Engineer: The target is the 2Fe-2S ferredoxin-type domain of the Escherichia coli carnitine monooxygenase reductase subunit.

Target sequence: DAFTLVLARSGKEFVVPEEMTILQVIENNKAAKVECLCREGVCGTCETAILEGEADHRDQYFSDEERASQQSMLICCSRAKGKRLVLDL

Starting minibinder: GKREVKEIRKITEFLRKKVEKKPGNKIAQKVLMWIEEILEKLEEVVDYVEEVGEESEEDRRRIEKYKRLIYRLFDLLIKLLNQ

Here is the predicted structure of the unmutated complex.
Amino acid sequence: DAFTLVLARSGKEFVVPEEMTILQVIENNKAAKVECLCREGVCGTCETAILEGEADHRDQYFSDEERASQQSMLICCSRAKGKRLVLDL
Amino acid sequence: GKREVKEIRKITEFLRKKVEKKPGNKIAQKVLMWIEEILEKLEEVVDYVEEVGEESEEDRRRIEKYKRLIYRLFDLLIKLLNQ
């Protein structure tokens, strides 16, 4: 599902459509500086803190406990559970 | 600090030799490549901090992030090599 992404440090907002990842939206709009390597949810370099909302985690990086904590997510693969997600970018 | 980064480099070189002995394990090769790239970034930040003699909060967070990522990838690589 599509959702609204808010980048807290810049105040920028985007719609992340079903066919695009958060990372793609950020890169296409040059909206923030984000490191990434694998783009497959394995290496962890794209880890980003969640300030509001919850992630629908699709990574192969976090433990179950870490996913449940909802403190951060891998933006190369994971999405929002709800309609809105605020990231520390 | 710099001492820990040198130890991480030594472990990485040890694992590189193990990966080279298993050329058919393409996933292990990719994981090693990611370790090496992150390690280069870690070395750059640590070298910069040492040169200027001051560590910002952002530098500290980057160093801790890179170390955490490398150790997790070491664990993954070791599992891949023991398959």
């Amino acid at each position: 599902d599509a959702f609204t992404l808010v980048l807290a440090r810049s105040g920028k907002e985007f719609v992340v459509p079903e066919e695009m990842t958060i990372l793609q939206v950020i890169e296409n709009n040059k909206a923030a500086k984000v490191e990434c390597l694998c783009r497959e949810g394995v290496c962890g370099t794209c880890e980003t803190a969640i300030l509001e909302g919850e992630a629908d985690h699709r990574d192969q990086y976090f433990s179950d406990e870490e996913r449940a904590s909802q403190q951060s997510m891998l933006i190369c693969c994971s999405r929002a559970k709800g309609k809105r997600l605020v990231l520390d970018l | 600090g710099k001492r820990e980064v040198k130890e991480i480099r030594k472990i990485t070189e040890f694992l590189r030799k193990k990966v080279e002995k298993k050329p058919g394990n393409k996933i292990a090769q990719k994981v090693l490549m990611w370790i090496e790239e992150i390690l280069e970034k870690l070395e750059e930040v640590v070298d910069y901090v040492e040169e200027v003699g001051e560590e910002s909060e952002e530098d500290r967070r980057r160093i801790e992030k890179y170390k955490r990522l490398i150790y997790r990838l070491f664990d993954l690589l070791i599992k891949l090599l023991n398959q």

Analyst: All structures and outcomes here are computed predictions, not measurements.

Engineer: The first design is R68→S/L69→W/R72→Y. Binder R68 forms a salt bridge with target E47, L69 rests against target G44, T45 and Y61, and R72 engages target Y61 and E66. How would engagement change?

Analyst: It is predicted to weaken, so the starting binder remains the current lead. No reliable pose emerges. Removing the salt bridges or crowding position 69 could be responsible.

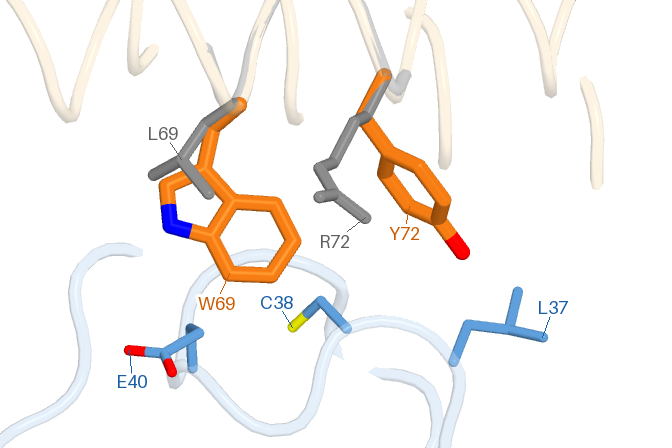
L69→W and R72→Y near target L37, C38 and E40, with the old binder overlaid on the new pose, old side chains gray, new ones orange and target residues blue. Throughout, dashed lines are the polar contacts of just the one model drawn; the text counts only contacts that most of the models share.

Engineer: Binder E37 lies against target L37, K41 grazes target E35, and L69 covers target G44. Would E37→Q/K41→M/L69→N lose grip?

Analyst: No, predicted grip stays about the same, and the lead stands. Q37 keeps its contact, M41 remains peripheral, and N69 hydrogen-bonds to target Y61 and the G44 backbone. Binder K30 loses its salt bridge to target E40, possibly offsetting the gains.

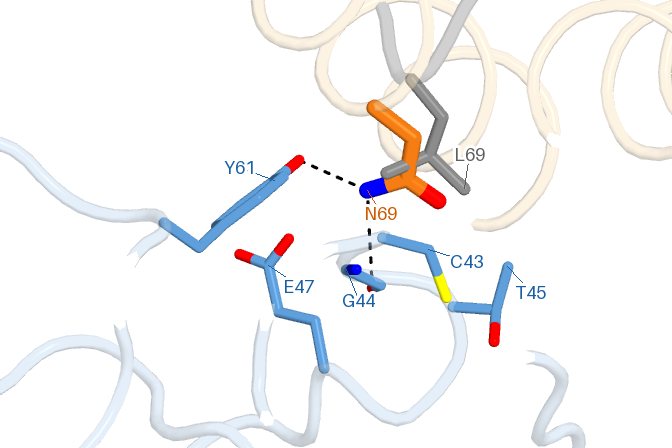
L69→N beside target G44, T45 and Y61.

Engineer: E37→Q/K67→I/L69→N again changes the residues facing target L37 and G44, plus binder K67, which has no steady partner. Would binding be unaffected?

Analyst: Essentially yes, in the prediction, so nothing is kept. N69 again bonds to target G44 and Y61, while binder K65 loses its salt bridge to target E35. I67 stays off the interface.

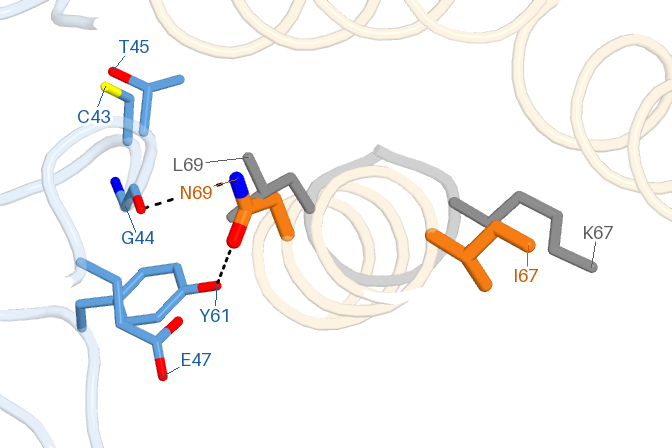
L69→N and K67→I, with target G44, T45 and Y61.

Engineer: Does E37→Q alone, next to target L37, compromise binding?

Analyst: No, it is predicted to roughly match the current lead, which stays. The pose is too uncertain to say what the glutamine touches.

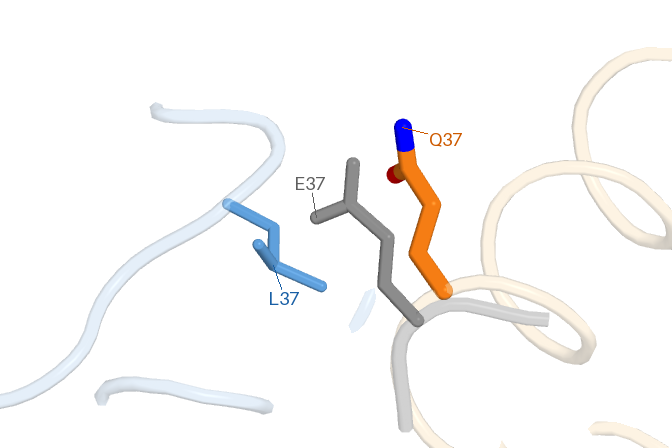
E37→Q beside target L37.

Engineer: Binder G1 has no lasting contact, K30 pairs with target E40, and E37 meets target L37. Does G1→P/K30→E/E37→Q reduce the hold?

Analyst: Yes, the modelled hold is reduced, with no dependable placement, and the design is dropped. Since E37→Q alone is neutral, I suspect repulsion between the new E30 and target E40, though the proline is not ruled out.

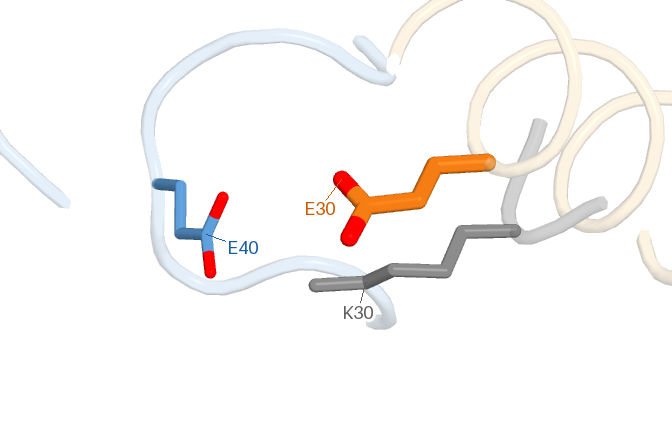
K30→E beside target E40.

Engineer: Binder W34 covers target C38, V42 and C43, R68 pairs with target E47, and L69 sits over target G44. W34→I/R68→H/L69→V: good or bad for binding?

Analyst: Bad; predicted binding drops, and the lead stays. The new contacts are unresolved. Isoleucine probably cannot cover the surface that tryptophan's broad ring does, and mostly neutral histidine is a poor salt-bridge partner.

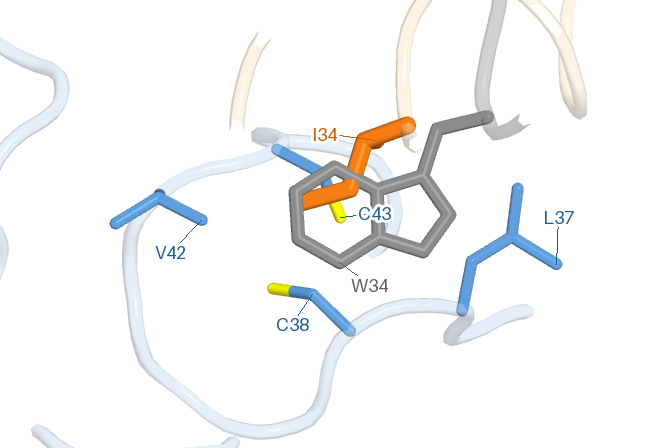
W34→I near target L37, C38, V42 and C43.

Engineer: Binder K65 bonds to target E35 and the T45 backbone, while L69 and R72 both touch target Y61. How would K65→N/L69→K/R72→H change engagement?

Analyst: Computed engagement weakens, so these replacements are left behind. With no trustworthy pose, I can only infer that losing the positive charges facing target E35 and E66 hurts, or that lysine fits poorly at 69.

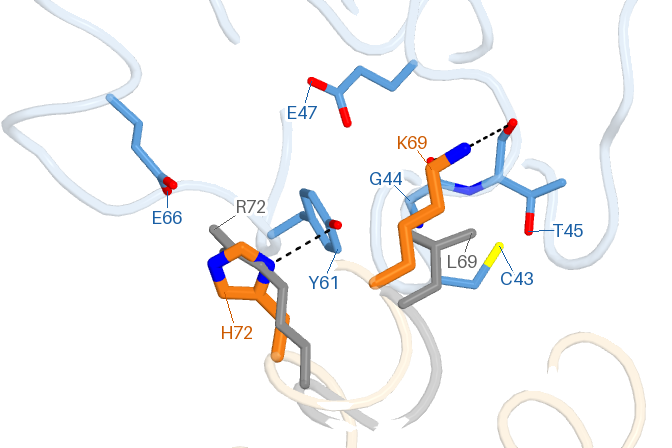
L69→K and R72→H near target G44, Y61 and E66.

Engineer: With L69→N alone, replacing the leucine against target G44, T45 and Y61, would the binder lose grip?

Analyst: No, its expected grip is about the same, and the lead is unchanged. N69 hydrogen-bonds to target G44 and Y61, and binder R61 pairs with target D88. The salt bridges to target E40 and E35 disappear, so gains and losses may cancel.

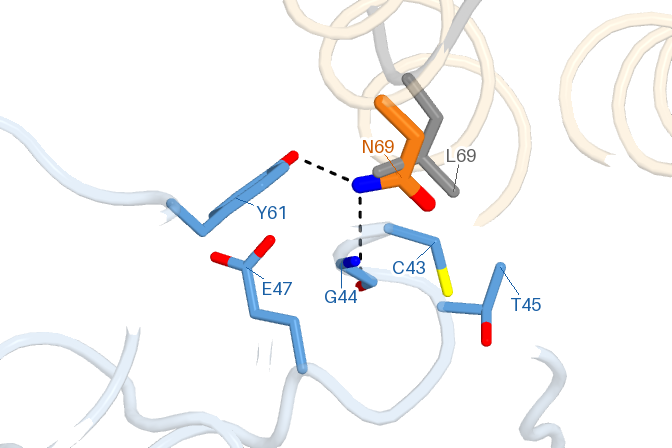
L69→N among target C43, G44, T45, E47 and Y61.

Engineer: Binder E37 touches target L37, R62 brushes target E35, and R68 pairs with target E47. Would E37→R/R62→N/R68→K leave binding unaffected?

Analyst: No, binding is predicted to drop, and the design is set aside. No clear pose is available to explain it. Lysine preserves the charge at 68 with less reach, but either other replacement could be the cause.

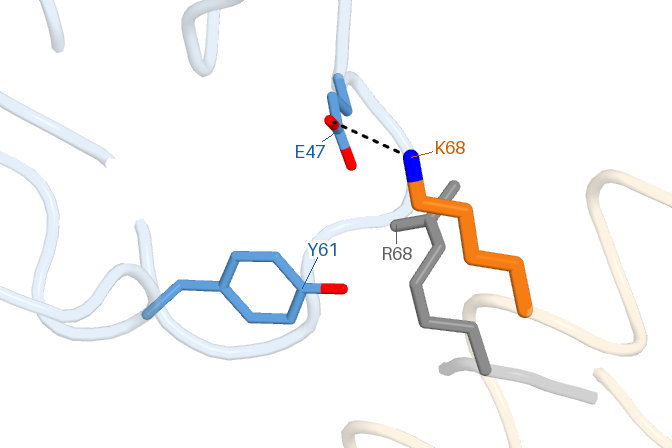
R68→K near target E47 and Y61.

Engineer: Binder R61 sits near the similarly charged target R9, L69 meets target G44, and L73 leans on target C43. Does R61→Q/L69→V/L73→P compromise binding?

Analyst: Yes, the prediction is poorer and the placement uncertain, so the lead stays. Proline lacks the backbone hydrogen a helix needs and may distort the third helix, though its effect is not isolated.

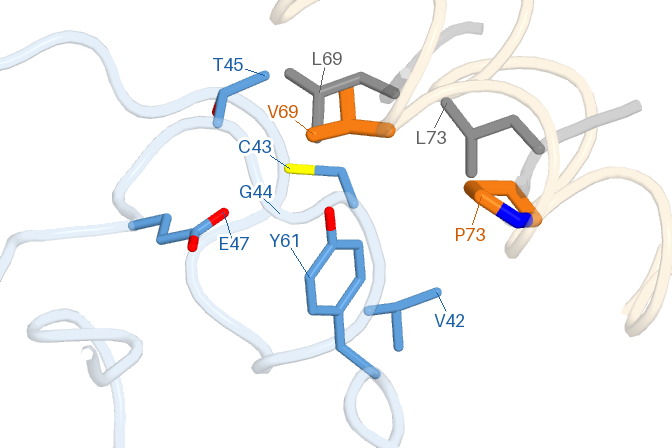
L69→V and L73→P near target V42, C43, G44 and Y61.

Engineer: Binder V5 and K6 make no steady contact, and L76 only skims target V42. Does V5→A/K6→E/L76→K reduce the hold?

Analyst: No, the computed hold hardly changes, and nothing carries forward. K76 hydrogen-bonds to the backbone of target Q60, but binder W34 and I38 lose contact with target V42 and L37 respectively, perhaps an even trade.

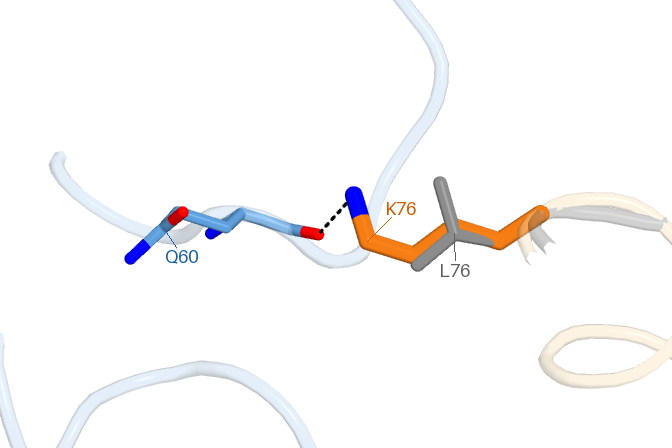
L76→K near target Q60, with the old binder overlaid on the new pose.

Engineer: Binder E37 contacts target L37, K65 bonds to target E35 and T45, and L69 lies over target G44. Is E37→L/K65→T/L69→Y a good or bad idea?

Analyst: Bad; expected affinity falls, and it is not kept. The binder has no well-defined position. Threonine cannot supply the salt bridge, and tyrosine may be too bulky at 69, as tryptophan may be.

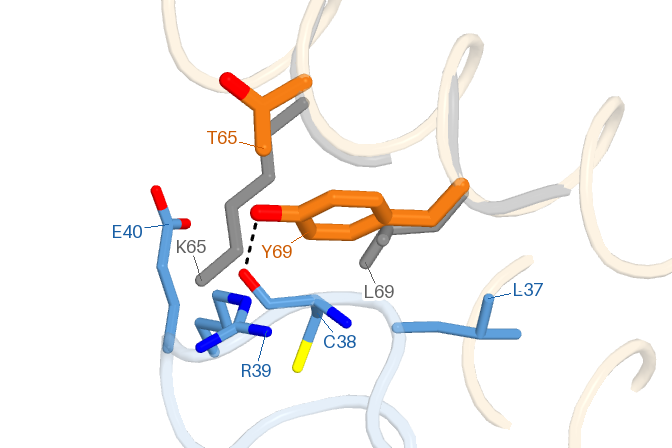
L69→Y and K65→T near target L37, C38, R39 and E40, with the old binder overlaid on the new pose.

Engineer: Binder K17 and I35 lack steady target contacts, while L69 touches target G44, T45 and Y61. How would K17→R/I35→T/L69→N change engagement?

Analyst: Predicted engagement strengthens slightly, making this the current lead. N69 sits against target G44 and hydrogen-bonds to Y61, and binder L73 gains contact with target V42. R17 and T35 stay off the interface. Since L69→N alone is neutral, they may help indirectly.

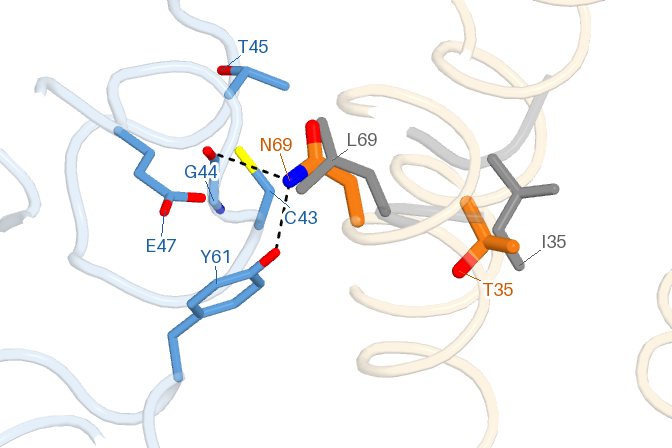
L69→N and I35→T, with target G44, T45 and Y61.

Engineer: In this lead, binder M33 and K67 have no regular partners, and R72 lies along target Y61 while pairing with E66. Would M33→S/K67→T/R72→K lose grip?

Analyst: No, its modelled grip tightens greatly, and it becomes the current lead. K72 keeps the same partners, S33 and T67 gain none, and a salt bridge from binder R62 to target E35 is lost. The contacts do not explain the gain, and no single replacement can take credit.

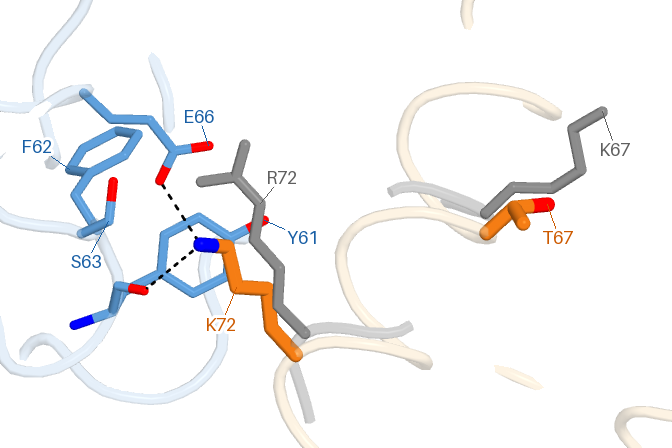
R72→K and K67→T, with target Y61, F62, S63 and E66.

Engineer: Binder E37 still rests against target L37. Would E37→Q leave binding unaffected in this background?

Analyst: No, predicted binding rises, and this is now the current lead. Q37 touches the same leucine. A neutral amide may be easier than a charge to place against that nonpolar side chain, but it makes no clear difference in the starting binder, so the benefit seems to depend on context.

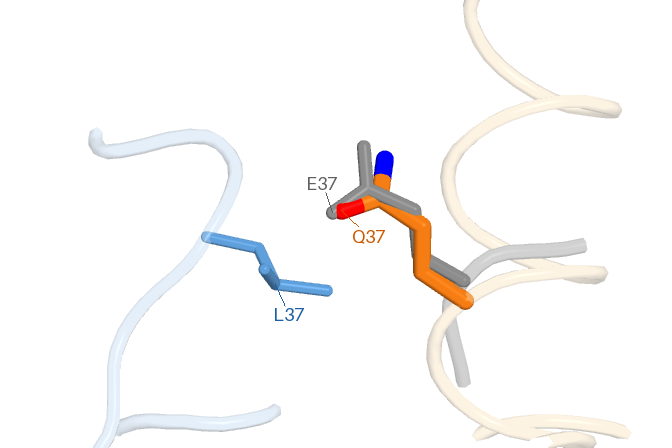
E37→Q next to target L37.

Engineer: Binder R17 and I27 have no stable contacts, and K72 engages target Y61 and E66. Does R17→K/I27→R/K72→R compromise binding?

Analyst: No, its computed binding about matches the current lead, which stays. Binder R27 and K41 form salt bridges with target E40 and E35 respectively, and R72 adds a hydrogen bond to the target Y61 backbone. Extra polar contacts need not help, perhaps because they replace bonds to water.

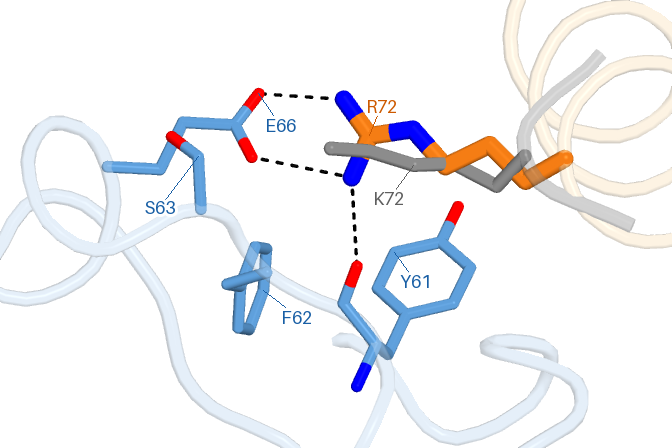
K72→R near target Y61, F62, S63 and E66.

Engineer: Binder Q37 meets target L37, N69 meets target G44 and Y61, and K72 meets target Y61 and E66. Does Q37→E/N69→S/K72→R reduce the hold?

Analyst: Yes, the predicted hold is reduced, so the lead stands. E37 and R72 keep those partners, while S69 hydrogen-bonds to target Y61 and the C43 backbone but no longer rests on G44. Undoing the helpful glutamine probably contributes, and the shorter serine may too.

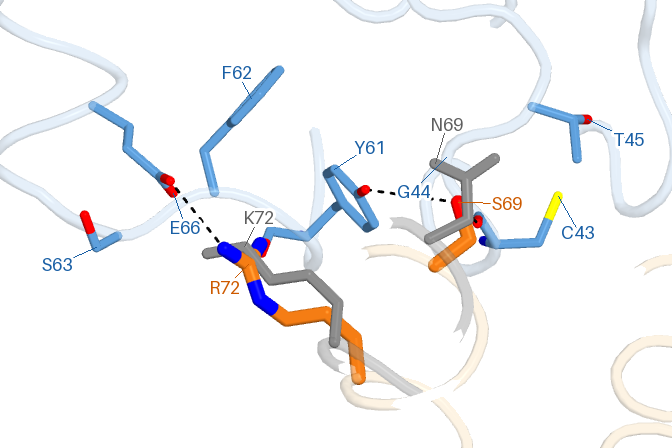
K72→R and N69→S near target C43, G44, Y61 and E66.

Engineer: Binder Y66 touches and hydrogen-bonds to target E35, while Q37 and N69 face target L37 and Y61 respectively. Q37→E/Y66→K/N69→L: good or bad for binding?

Analyst: Bad; modelled binding drops sharply, with no credible pose, and the design is discarded. It reverses earlier replacements and removes the tyrosine ring. Lysine's charge may not substitute for that ring, but the effects cannot be separated.

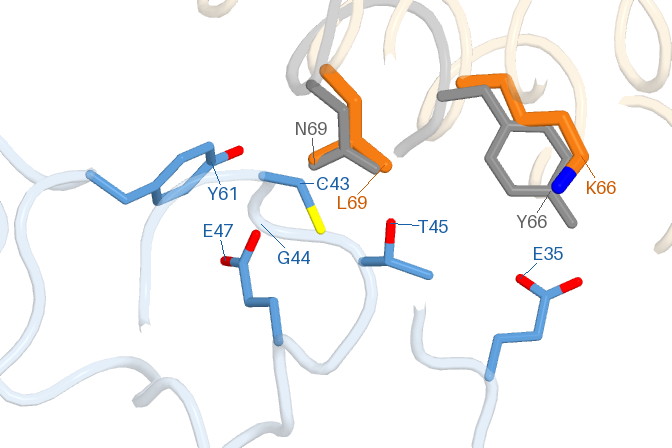
N69→L and Y66→K near target E35, G44, T45 and Y61.

Engineer: Binder R61 has no consistent target contact in the current lead. How would R61→Q change engagement?

Analyst: Predicted engagement is essentially unchanged, and the replacement is not kept. Q61 finds no partner either, which probably explains the indifference.

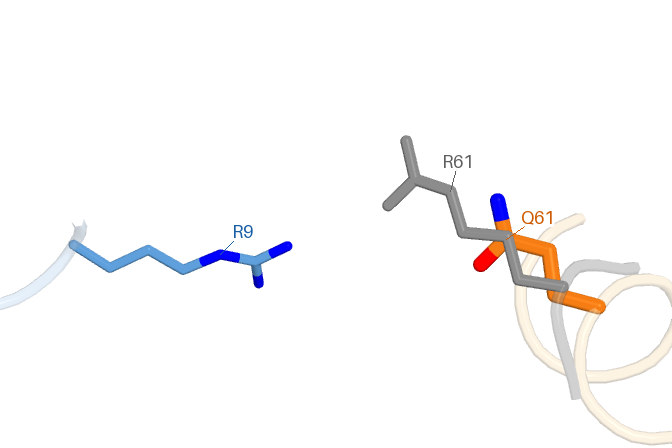
R61→Q with target R9.

Engineer: Which design is best overall?

Analyst: The one carrying K17→R/M33→S/I35→T/E37→Q/K67→T/L69→N/R72→K. It is predicted to bind far better than the start, with moderate confidence in its interface.

Final sequence: GKREVKEIRKITEFLRRKVEKKPGNKIAQKVLSWTEQILEKLEEVVDYVEEVGEESEEDRRRIEKYTRNIYKLFDLLIKLLNQ

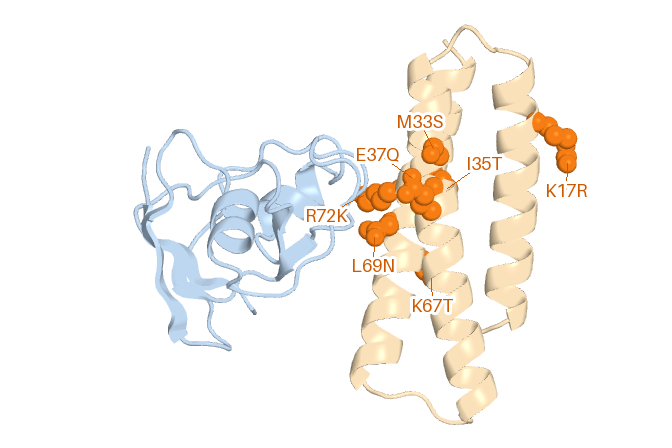
The final complex, with the target pale blue, the binder pale orange and side chains that differ from the start as orange spheres.

Engineer: What does this target want from a binder?

Analyst: The predictions favor a nonpolar patch on the binder's second and third helices, set against the target's loops. Binder W34 covers target C38 and V42, I38 meets target L37 and T45, and L73 meets target V42 and C43. Neutral amides suit the neighboring positions: Q37 against target L37, and N69 against target G44 with a hydrogen bond to Y61. Neither improves the starting binder alone.

Around that patch, they favor positive side chains facing the target's glutamates: binder K30 with E40, K65 with E35, R68 with E47, and K72 with E66, where arginine also appears workable. Binder Y66 adds a ring and a hydrogen bond at target E35.

They disfavor designs with an acid at binder position 30, a smaller residue at 34, a short neutral one at 65, lysine at 66, a large aromatic at 69 or proline at 73, although each of those comes with other replacements. Added salt bridges do not guarantee better predicted binding, and positions without direct contacts deserve attention, since the largest predicted gain includes changes there.